Mutations in a nanobody directed at a DUF1292 domain-containing protein

The target was a DUF1292 domain-containing protein from a Mollicutes bacterium.

Target sequence: MKINVNDVITLKDNRQFLVLSDTIYNETRYLYIIELTEEGQEIVDNVKIVKEVVTGDGSKLVTVTDYDEIDYVKEALVESLDKNELI

Starting nanobody, numbered sequentially along the chain: QVQLVESGGGLAKPGGSLRLSCVATGTSIRIKVMGWYRQAPGKDRELVAEIFRDGSTNYADSVKGRFTISRDDAKNAVYLQMSDLKSEDTAVYYCNIYNDGGGNPLYLVIVYWGQGTRVTVSS

Modelled complex:
Amino acid sequence: MKINVNDVITLKDNRQFLVLSDTIYNETRYLYIIELTEEGQEIVDNVKIVKEVVTGDGSKLVTVTDYDEIDYVKEALVESLDKNELI
Amino acid sequence: QVQLVESGGGLAKPGGSLRLSCVATGTSIRIKVMGWYRQAPGKDRELVAEIFRDGSTNYADSVKGRFTISRDDAKNAVYLQMSDLKSEDTAVYYCNIYNDGGGNPLYLVIVYWGQGTRVTVSS
């Protein structure tokens, strides 16, 4: 199960998130994601950093809440946004 | 990419039986939660049955004793055996799959849905 930049992921509670960018730090993949509204196209200003945790049959996404961990990866994630220019 | 393909829907008479199948590709179902939901015209999608990785099940009250969910990990499939069908069972039936988050609020529980298979129960 592979999640790519620009994918829309749906959670069990029906919330949807757009994957804005990713980076790798200390062999862990981090994703920068933003919640989409039910109107389908409005972006709610609810940005999260998540990381992939590898399991037996794929990976899970875990919300990153540790401030030091966020500090390590946020600049790279934001910098990657600039390179994903949108028309 | 994860895909779920439902099959086995169709027309049935009251009291009849149908067996729905859902085959997953792009992921293994072994450690996943699989479920069946349904949506009748003009109604919200509702849970029908779930089967957890340990084999335990959860059923909606309206189908208990009539429907049985089962899994076959070797075939990467989940099934819904529907018996004693009633007109209120008429709906589009959807399969889904997700990782159990284990109650950890930090885990994002991503769900995938199939496109659905129609069941019509009429006399």
């Amino acid at each position: 199960m592979k999640i790519n930049v620009n994918d829309v992921i749906t959670l069990k509670d029906n919330r949807q998130f757009l994957v804005l960018s990713d980076t790798i730090y200390n062999e862990t993949r981090y994703l920068y994601i933003i919640e989409l509204t039910e109107e389908g196209q409005e972006i709610v200003d609810n940005v999260k950093i998540v990381k992939e945790v590898v399991t037996g049959d794929g990976s899970k996404l875990v919300t990153v809440t540790d401030y030091d961990e966020i500090d390590y990866v946020k600049e790279a994630l934001v910098e990657s946004l600039d390179k994903n220019e949108l028309i | 990419q994860v895909q779920l393909v439902e099959s086995g829907g169709g027309l049935a008479k009251p009291g009849g039986s149908l067996r729905l199948s859902c085959v997953a590709t792009g992921t293994s179902i072994r450690i996943k939660v699989m479920g069946w939901y349904r949506q009748a015209p003009g109604k919200d999608r509702e849970l029908v049955a779930e089967i957890f990785r340990d084999g335990s099940t959860n059923y909606a009250d309206s189908v208990k004793g009539r429907f049985t969910i089962s899994r076959d990990d070797a075939k990467n499939a989940v099934y819904l055996q529907m018996s004693d069908l009633k007109s209120e069972d008429t709906a589009v039936y959807y399969c889904n799959i997700y990782n159990d988050g284990g109650g950890n609020p930090l885990y994002l529980v991503i769900v995938y849905w199939g496109q659905g298979t129609r069941v019509t129960v009429s006399s």

All structures and effects reported here came from computation rather than experiment.

(1) The first mutation was V109→E in the nanobody's CDR3, where the valine lay against target K12 and shared a backbone hydrogen bond with it. When binding was modelled, the mutation helped, and the variant became the incumbent, the best design so far and the base for further trials. The glutamate kept the backbone bond but lost the packing. A negative charge near the lysine may have been favourable, although no salt bridge appeared.

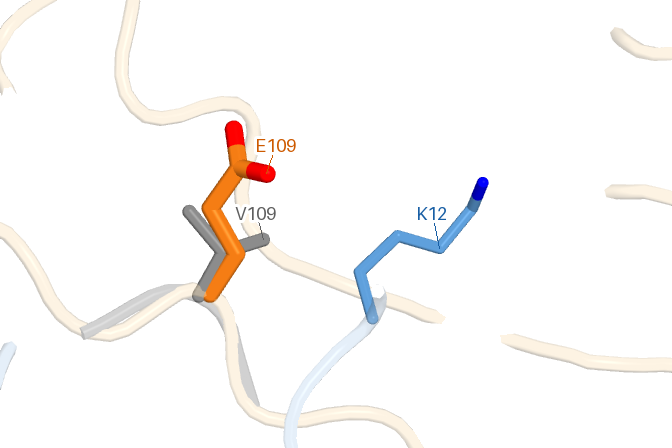
V109→E beside target K12, with the old side chain in gray, the new one in orange and target residues in blue. Each close-up shows one of several predicted models, with close polar atoms joined by dashes; some don't hold up in repeat predictions, and the text doesn't count them.

(2) V111→S altered a CDR3 residue that made a backbone hydrogen bond with target T10 and rested against T10, L11 and K12. For this binder, the mutation was predicted to hinder binding, and it was discarded. Serine kept the backbone bond and added a hydrogen bond to the backbone of target L11, while binder E109 settled against K12. These gains apparently did not repay the loss of the valine's nonpolar packing.

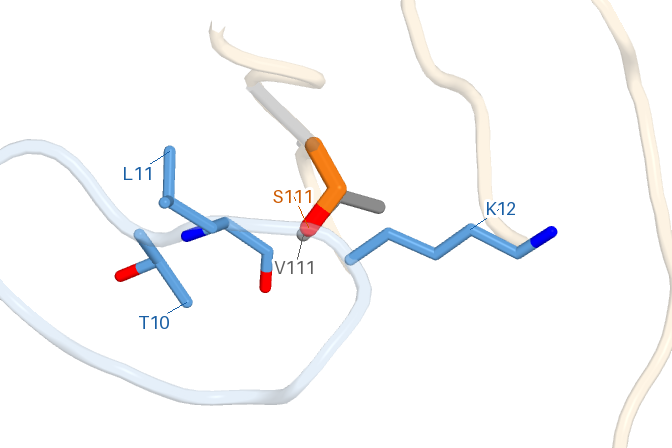
V111→S with target T10, L11 and K12.

(3) D100→N removed the charge from a CDR3 residue that only grazed target K60 in the incumbent. The change seemed, in the prediction, to hurt binding and was not kept. Asparagine made no persistent contact with the target. Since the two side chains are similar in shape, the aspartate may have contributed a loose electrostatic attraction to the lysine.

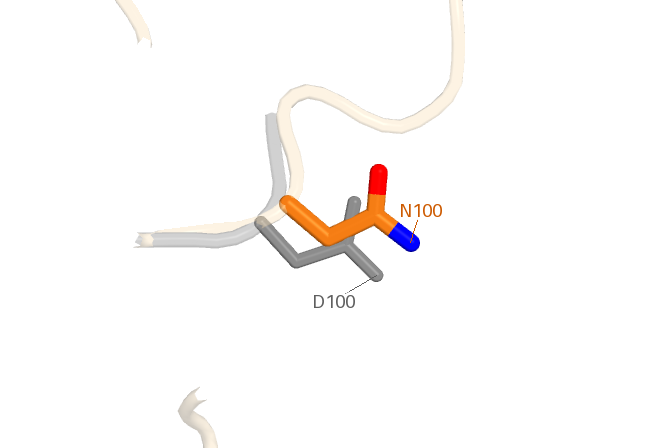
D100→N, with no target residue close enough to be drawn.

(4) N99→F placed an aromatic ring at the neighbouring CDR3 position, which had lightly touched target S59 and K60. Against the target, it made for a worse predicted binder, and N99 was retained. The phenylalanine did pack against K60, so the contacts did not explain the decline.

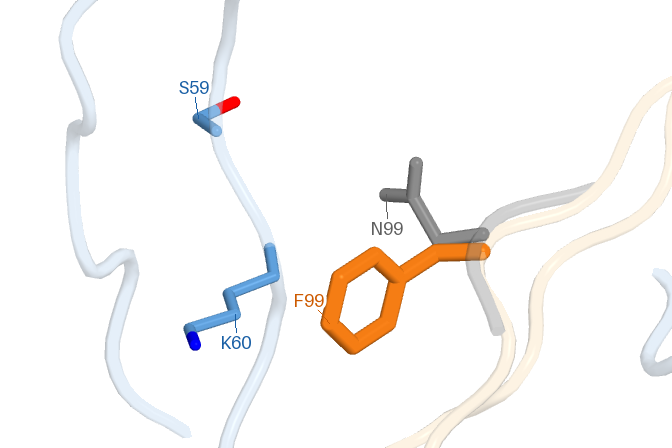
N99→F with target S59 and K60.

(5) The I110→Y variant was built from the incumbent, whose CDR3 isoleucine lay against the hydrophobic target strand residues I9 and L61. It was much the weaker binder in the prediction and was rejected. No reliable bound arrangement emerged, so new contacts could not be assigned. A large ring with a polar tip plausibly fitted poorly among these aliphatic side chains.

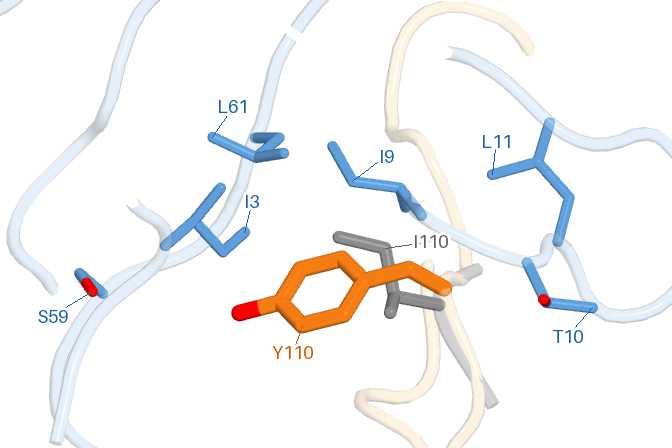
I110→Y among target I3, I9, T10, L11, S59 and L61.

(6) Binding was next evaluated for I110→Q, at the same site facing target I9 and L61. The mutation severely hurt predicted binding and was dropped. Again the nanobody could not be placed with confidence. Glutamine is slimmer than tyrosine, so bulk alone was an unlikely explanation, and the two results suggested a need for the isoleucine's nonpolar character, its shape, or both.

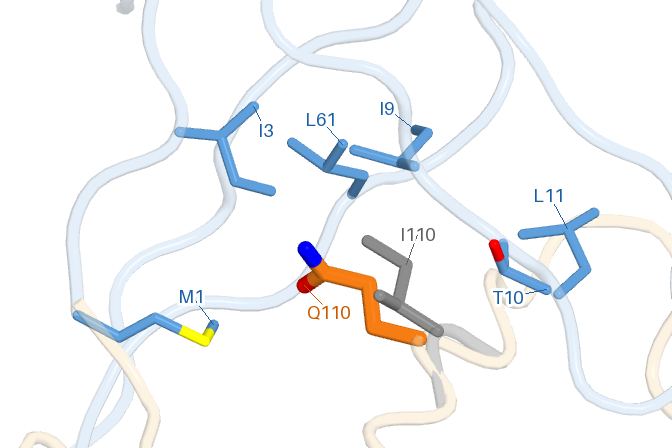
I110→Q laid onto the incumbent's pose, with target M1, I3, I9, T10, L11 and L61.

(7) L108→I and V111→L were made together in CDR3. L108 had contacted target L11, V50 and L61, with a backbone hydrogen bond to L61, while V111 had lain across T10, L11 and K12. For this binder, the pair was predicted to hinder binding greatly, and neither mutation was kept. The backbone bonds survived, and binder E109 gained contact with K12, but I108 no longer reached target L11, and L111 packed only against K12. Shape thus appeared to matter even among hydrophobic residues, although the blame could not be apportioned.

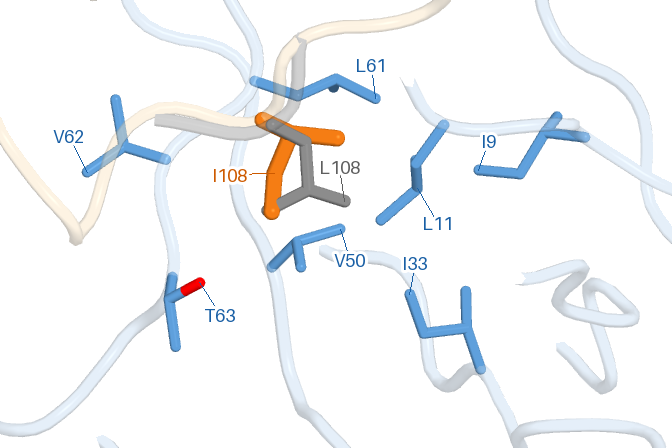
L108→I with target I9, L11, I33, V50, L61, V62 and T63.

(8) Y107→R was combined with I110→M. In the incumbent's CDR3, the tyrosine rested on target K60 and V62, and the isoleucine on I9 and L61. The combination appeared very damaging to computed binding and was set aside. No trustworthy pose was obtained, and either the added positive charge or the more flexible methionine could have contributed.

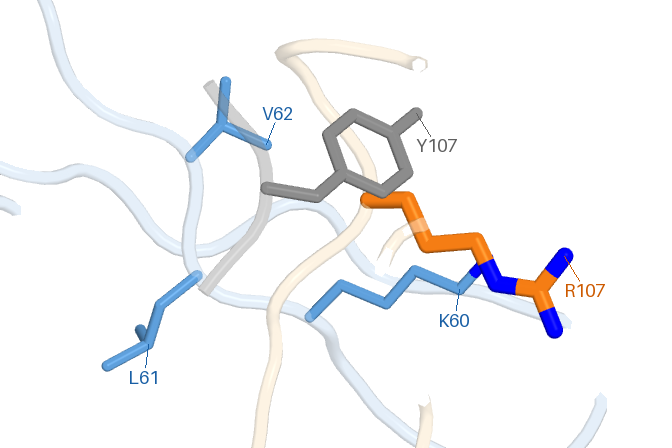
Y107→R laid onto the incumbent's pose, with target K60, L61 and V62.

(9) Y107→R was then tried alone, again replacing the ring that lay over target K60 and V62. Against the target, it made for a far worse predicted binder and was rejected. The arginine brought its positive charge close to that of K60, making repulsion the likely cause. This mutation could have accounted for much of the preceding result, which left the effect of I110→M unknown.

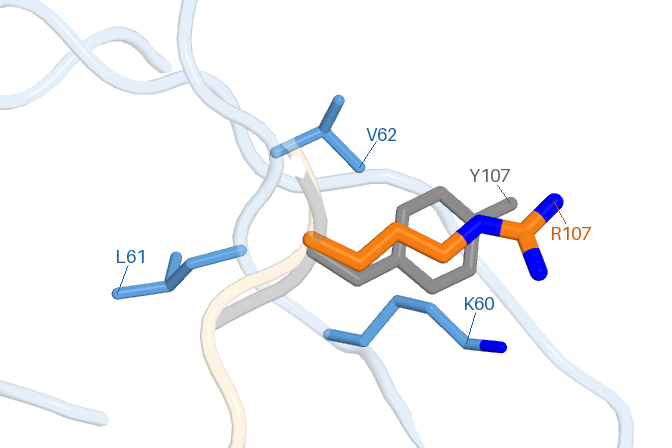
Y107→R with target K60, L61 and V62.

(10) A variant carrying I31→F in CDR1 and Y98→W in CDR3 was built from the incumbent, in which I31 touched target loop residue D57 and Y98 touched target K12. It was predicted to be the stronger binder, and both mutations were carried forward. Each new ring kept its predecessor's partner. In addition, binder framework residue Y37 formed a hydrogen bond with K12, and R53 in CDR2 formed a salt bridge with D57. The larger side chains may have seated the nanobody more snugly, but neither could be credited individually.

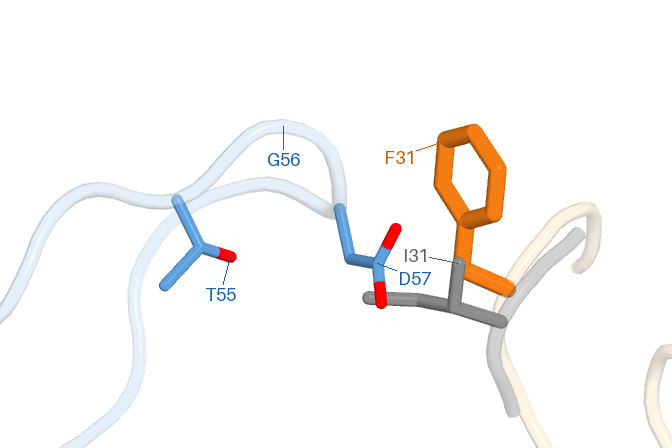
I31→F with target T55, G56 and D57.

(11) Binding was evaluated for L108→I on its own, at the position contacting target L11, V50 and L61. The mutation hurt predicted binding, and the leucine stayed. Isoleucine preserved the backbone bond and the packing against V50 and L61, but lost L11. Its side chain branches closer to the backbone and probably filled this hydrophobic patch less well.

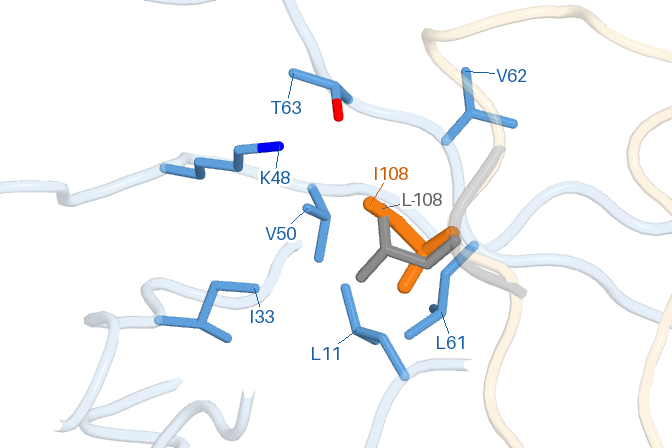
L108→I with target L11, I33, K48, V50, L61, V62 and T63.

(12) Y107→V put a small aliphatic residue in place of the CDR3 ring lying on target K60 and V62. For this binder, it was predicted to help binding, and it entered the incumbent. Valine only brushed K60, L61 and V62, while binder L106 gained contact with target T65. The contacts offered no clear explanation. Valine favours an extended backbone, however, and may have supported the pairing of CDR3 with this target strand without bringing a charge near K60.

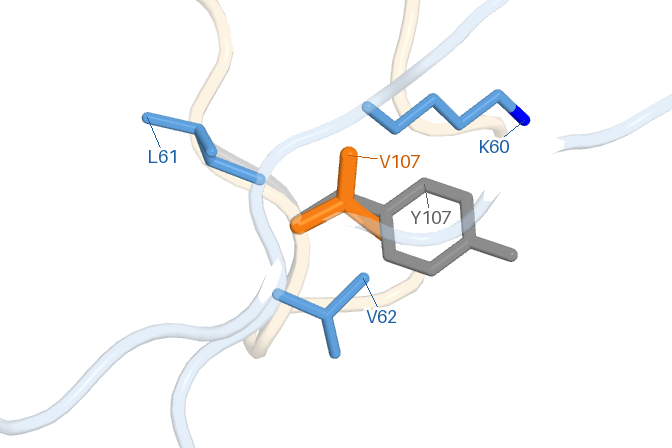
Y107→V with target K60, L61 and V62.

(13) E109→Q neutralised the CDR3 glutamate whose backbone was hydrogen-bonded to target K12. The change seemed neutral for predicted binding, and E109 was retained. The backbone bond persisted, although binder L106 lost contact with target T65. Charge was therefore probably not the main source of the gain in trial 1, and the position may simply have suited a longer polar side chain better than valine.

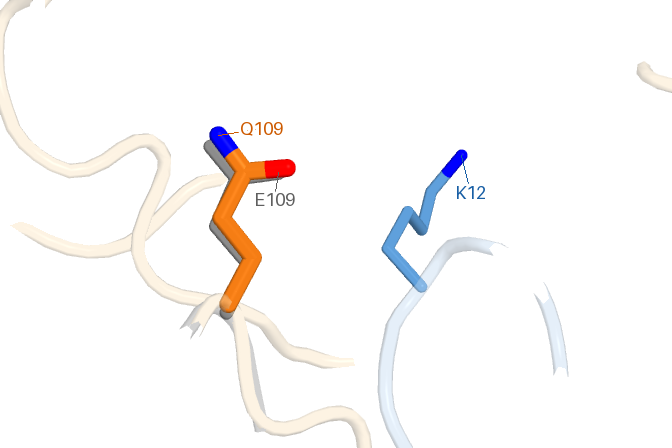
E109→Q beside target K12.

(14) V107→I slightly enlarged the binder residue that skimmed target K60, L61 and V62. Against the target, it made for an essentially unchanged binder in the prediction, so V107 remained. Isoleucine made the same faint contacts, consistent with either uncharged, β-branched residue serving here. Binder L106 again lost target T65 at no evident cost, which argued against that contact as the cause of the gain in trial 12.

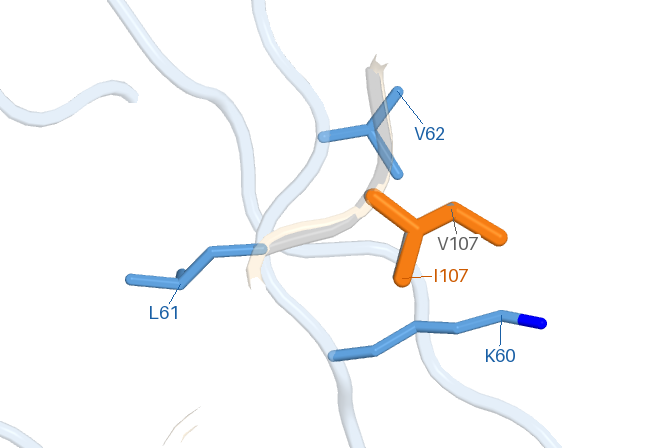
V107→I with target K60, L61 and V62.

(15) The R53→F variant was built from the incumbent, replacing the CDR2 arginine that formed a salt bridge with target D57. It was computed to be neither appreciably stronger nor weaker and was not adopted. Phenylalanine had no lasting contact with the target. The salt bridge thus appeared dispensable, perhaps because competition from water offset much of its benefit.

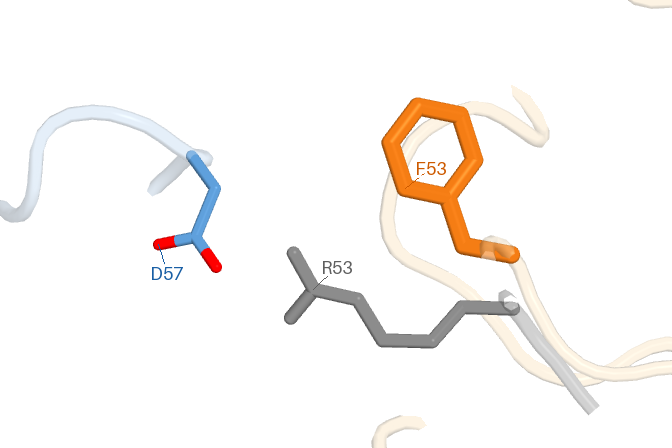
R53→F near target D57.

(16) Binding was evaluated for L108→P, which replaced the CDR3 leucine that met target L11, V50 and L61 and paired with the backbone of L61. Predicted binding suffered greatly, and the mutation was rejected. The complex could not be modelled with confidence. Proline lacks an amide hydrogen, constrains the backbone and has little reach, so it probably disrupted both strand pairing and hydrophobic packing.

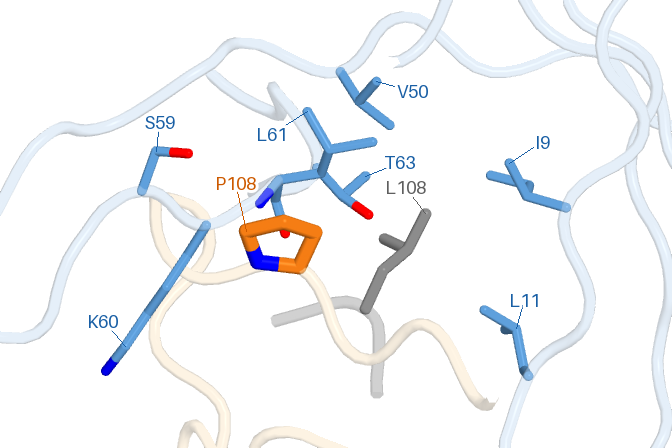
L108→P laid onto the incumbent's pose, with target I9, L11, V50, S59, K60, L61 and T63.

(17) L106→K and L108→I were introduced together in CDR3. L106 had lain against target T63 and T65, with its backbone hydrogen-bonded to T63, and L108 had contacted L11, V50 and L61. For this binder, the pair was predicted to hinder binding, and the incumbent stood. Lysine kept the backbone bonds and the T65 contact and added a hydrogen bond to T65, but lost the packing against T63. I108 retained all the leucine's partners this time, so loss of L11 could not be the whole account of its poor showing. Because L108→I had been unfavourable alone, the lysine's own effect remained unresolved.

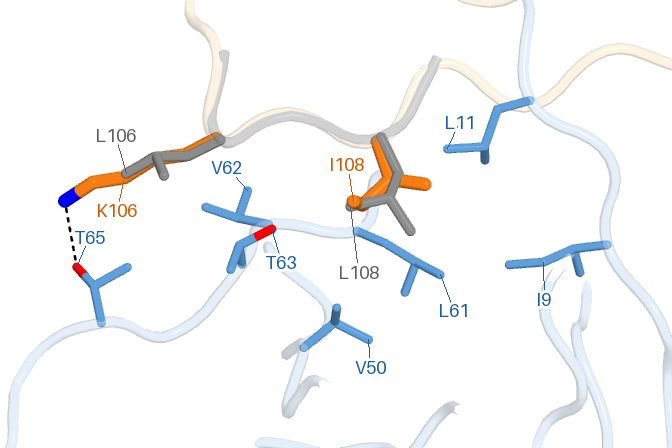
L106→K and L108→I with target I9, L11, V50, L61, V62, T63 and T65.

The best design overall was that of trial 12, carrying I31→F, Y98→W, Y107→V and V109→E. Its interface was modelled with confidence, and it was predicted to bind far better than the starting nanobody.

Final sequence: QVQLVESGGGLAKPGGSLRLSCVATGTSIRFKVMGWYRQAPGKDRELVAEIFRDGSTNYADSVKGRFTISRDDAKNAVYLQMSDLKSEDTAVYYCNIWNDGGGNPLVLEIVYWGQGTRVTVSS

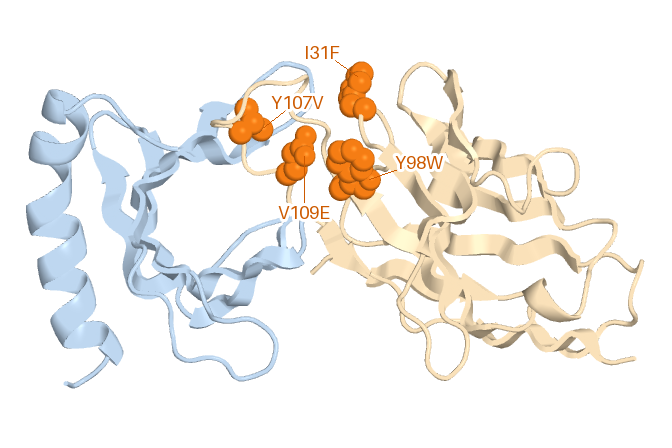
The final complex, with the target in pale blue, the binder in pale orange and the side chains that differ from the start as orange spheres.

Taken together, the predictions favoured a binder whose CDR3 made backbone hydrogen bonds along two stretches of the target, with binder positions 106 and 108 pairing with T63 and L61, and positions 109 and 111 with K12 and T10. Closely fitting aliphatic side chains appeared to carry this interface: leucine at 108 against target L11, V50 and L61, isoleucine at 110 against L61, and valine at 111 across T10 to K12. Around this core, the predictions favoured valine or isoleucine at binder position 107, glutamate or glutamine at 109, aspartate at 100, and the combination of F31 and W98 against target D57 and K12. The salt bridge from binder R53 was optional. They disfavoured a positive charge at 107 beside target K60, proline or isoleucine at 108, tyrosine or glutamine at 110, serine at 111 and phenylalanine at 99.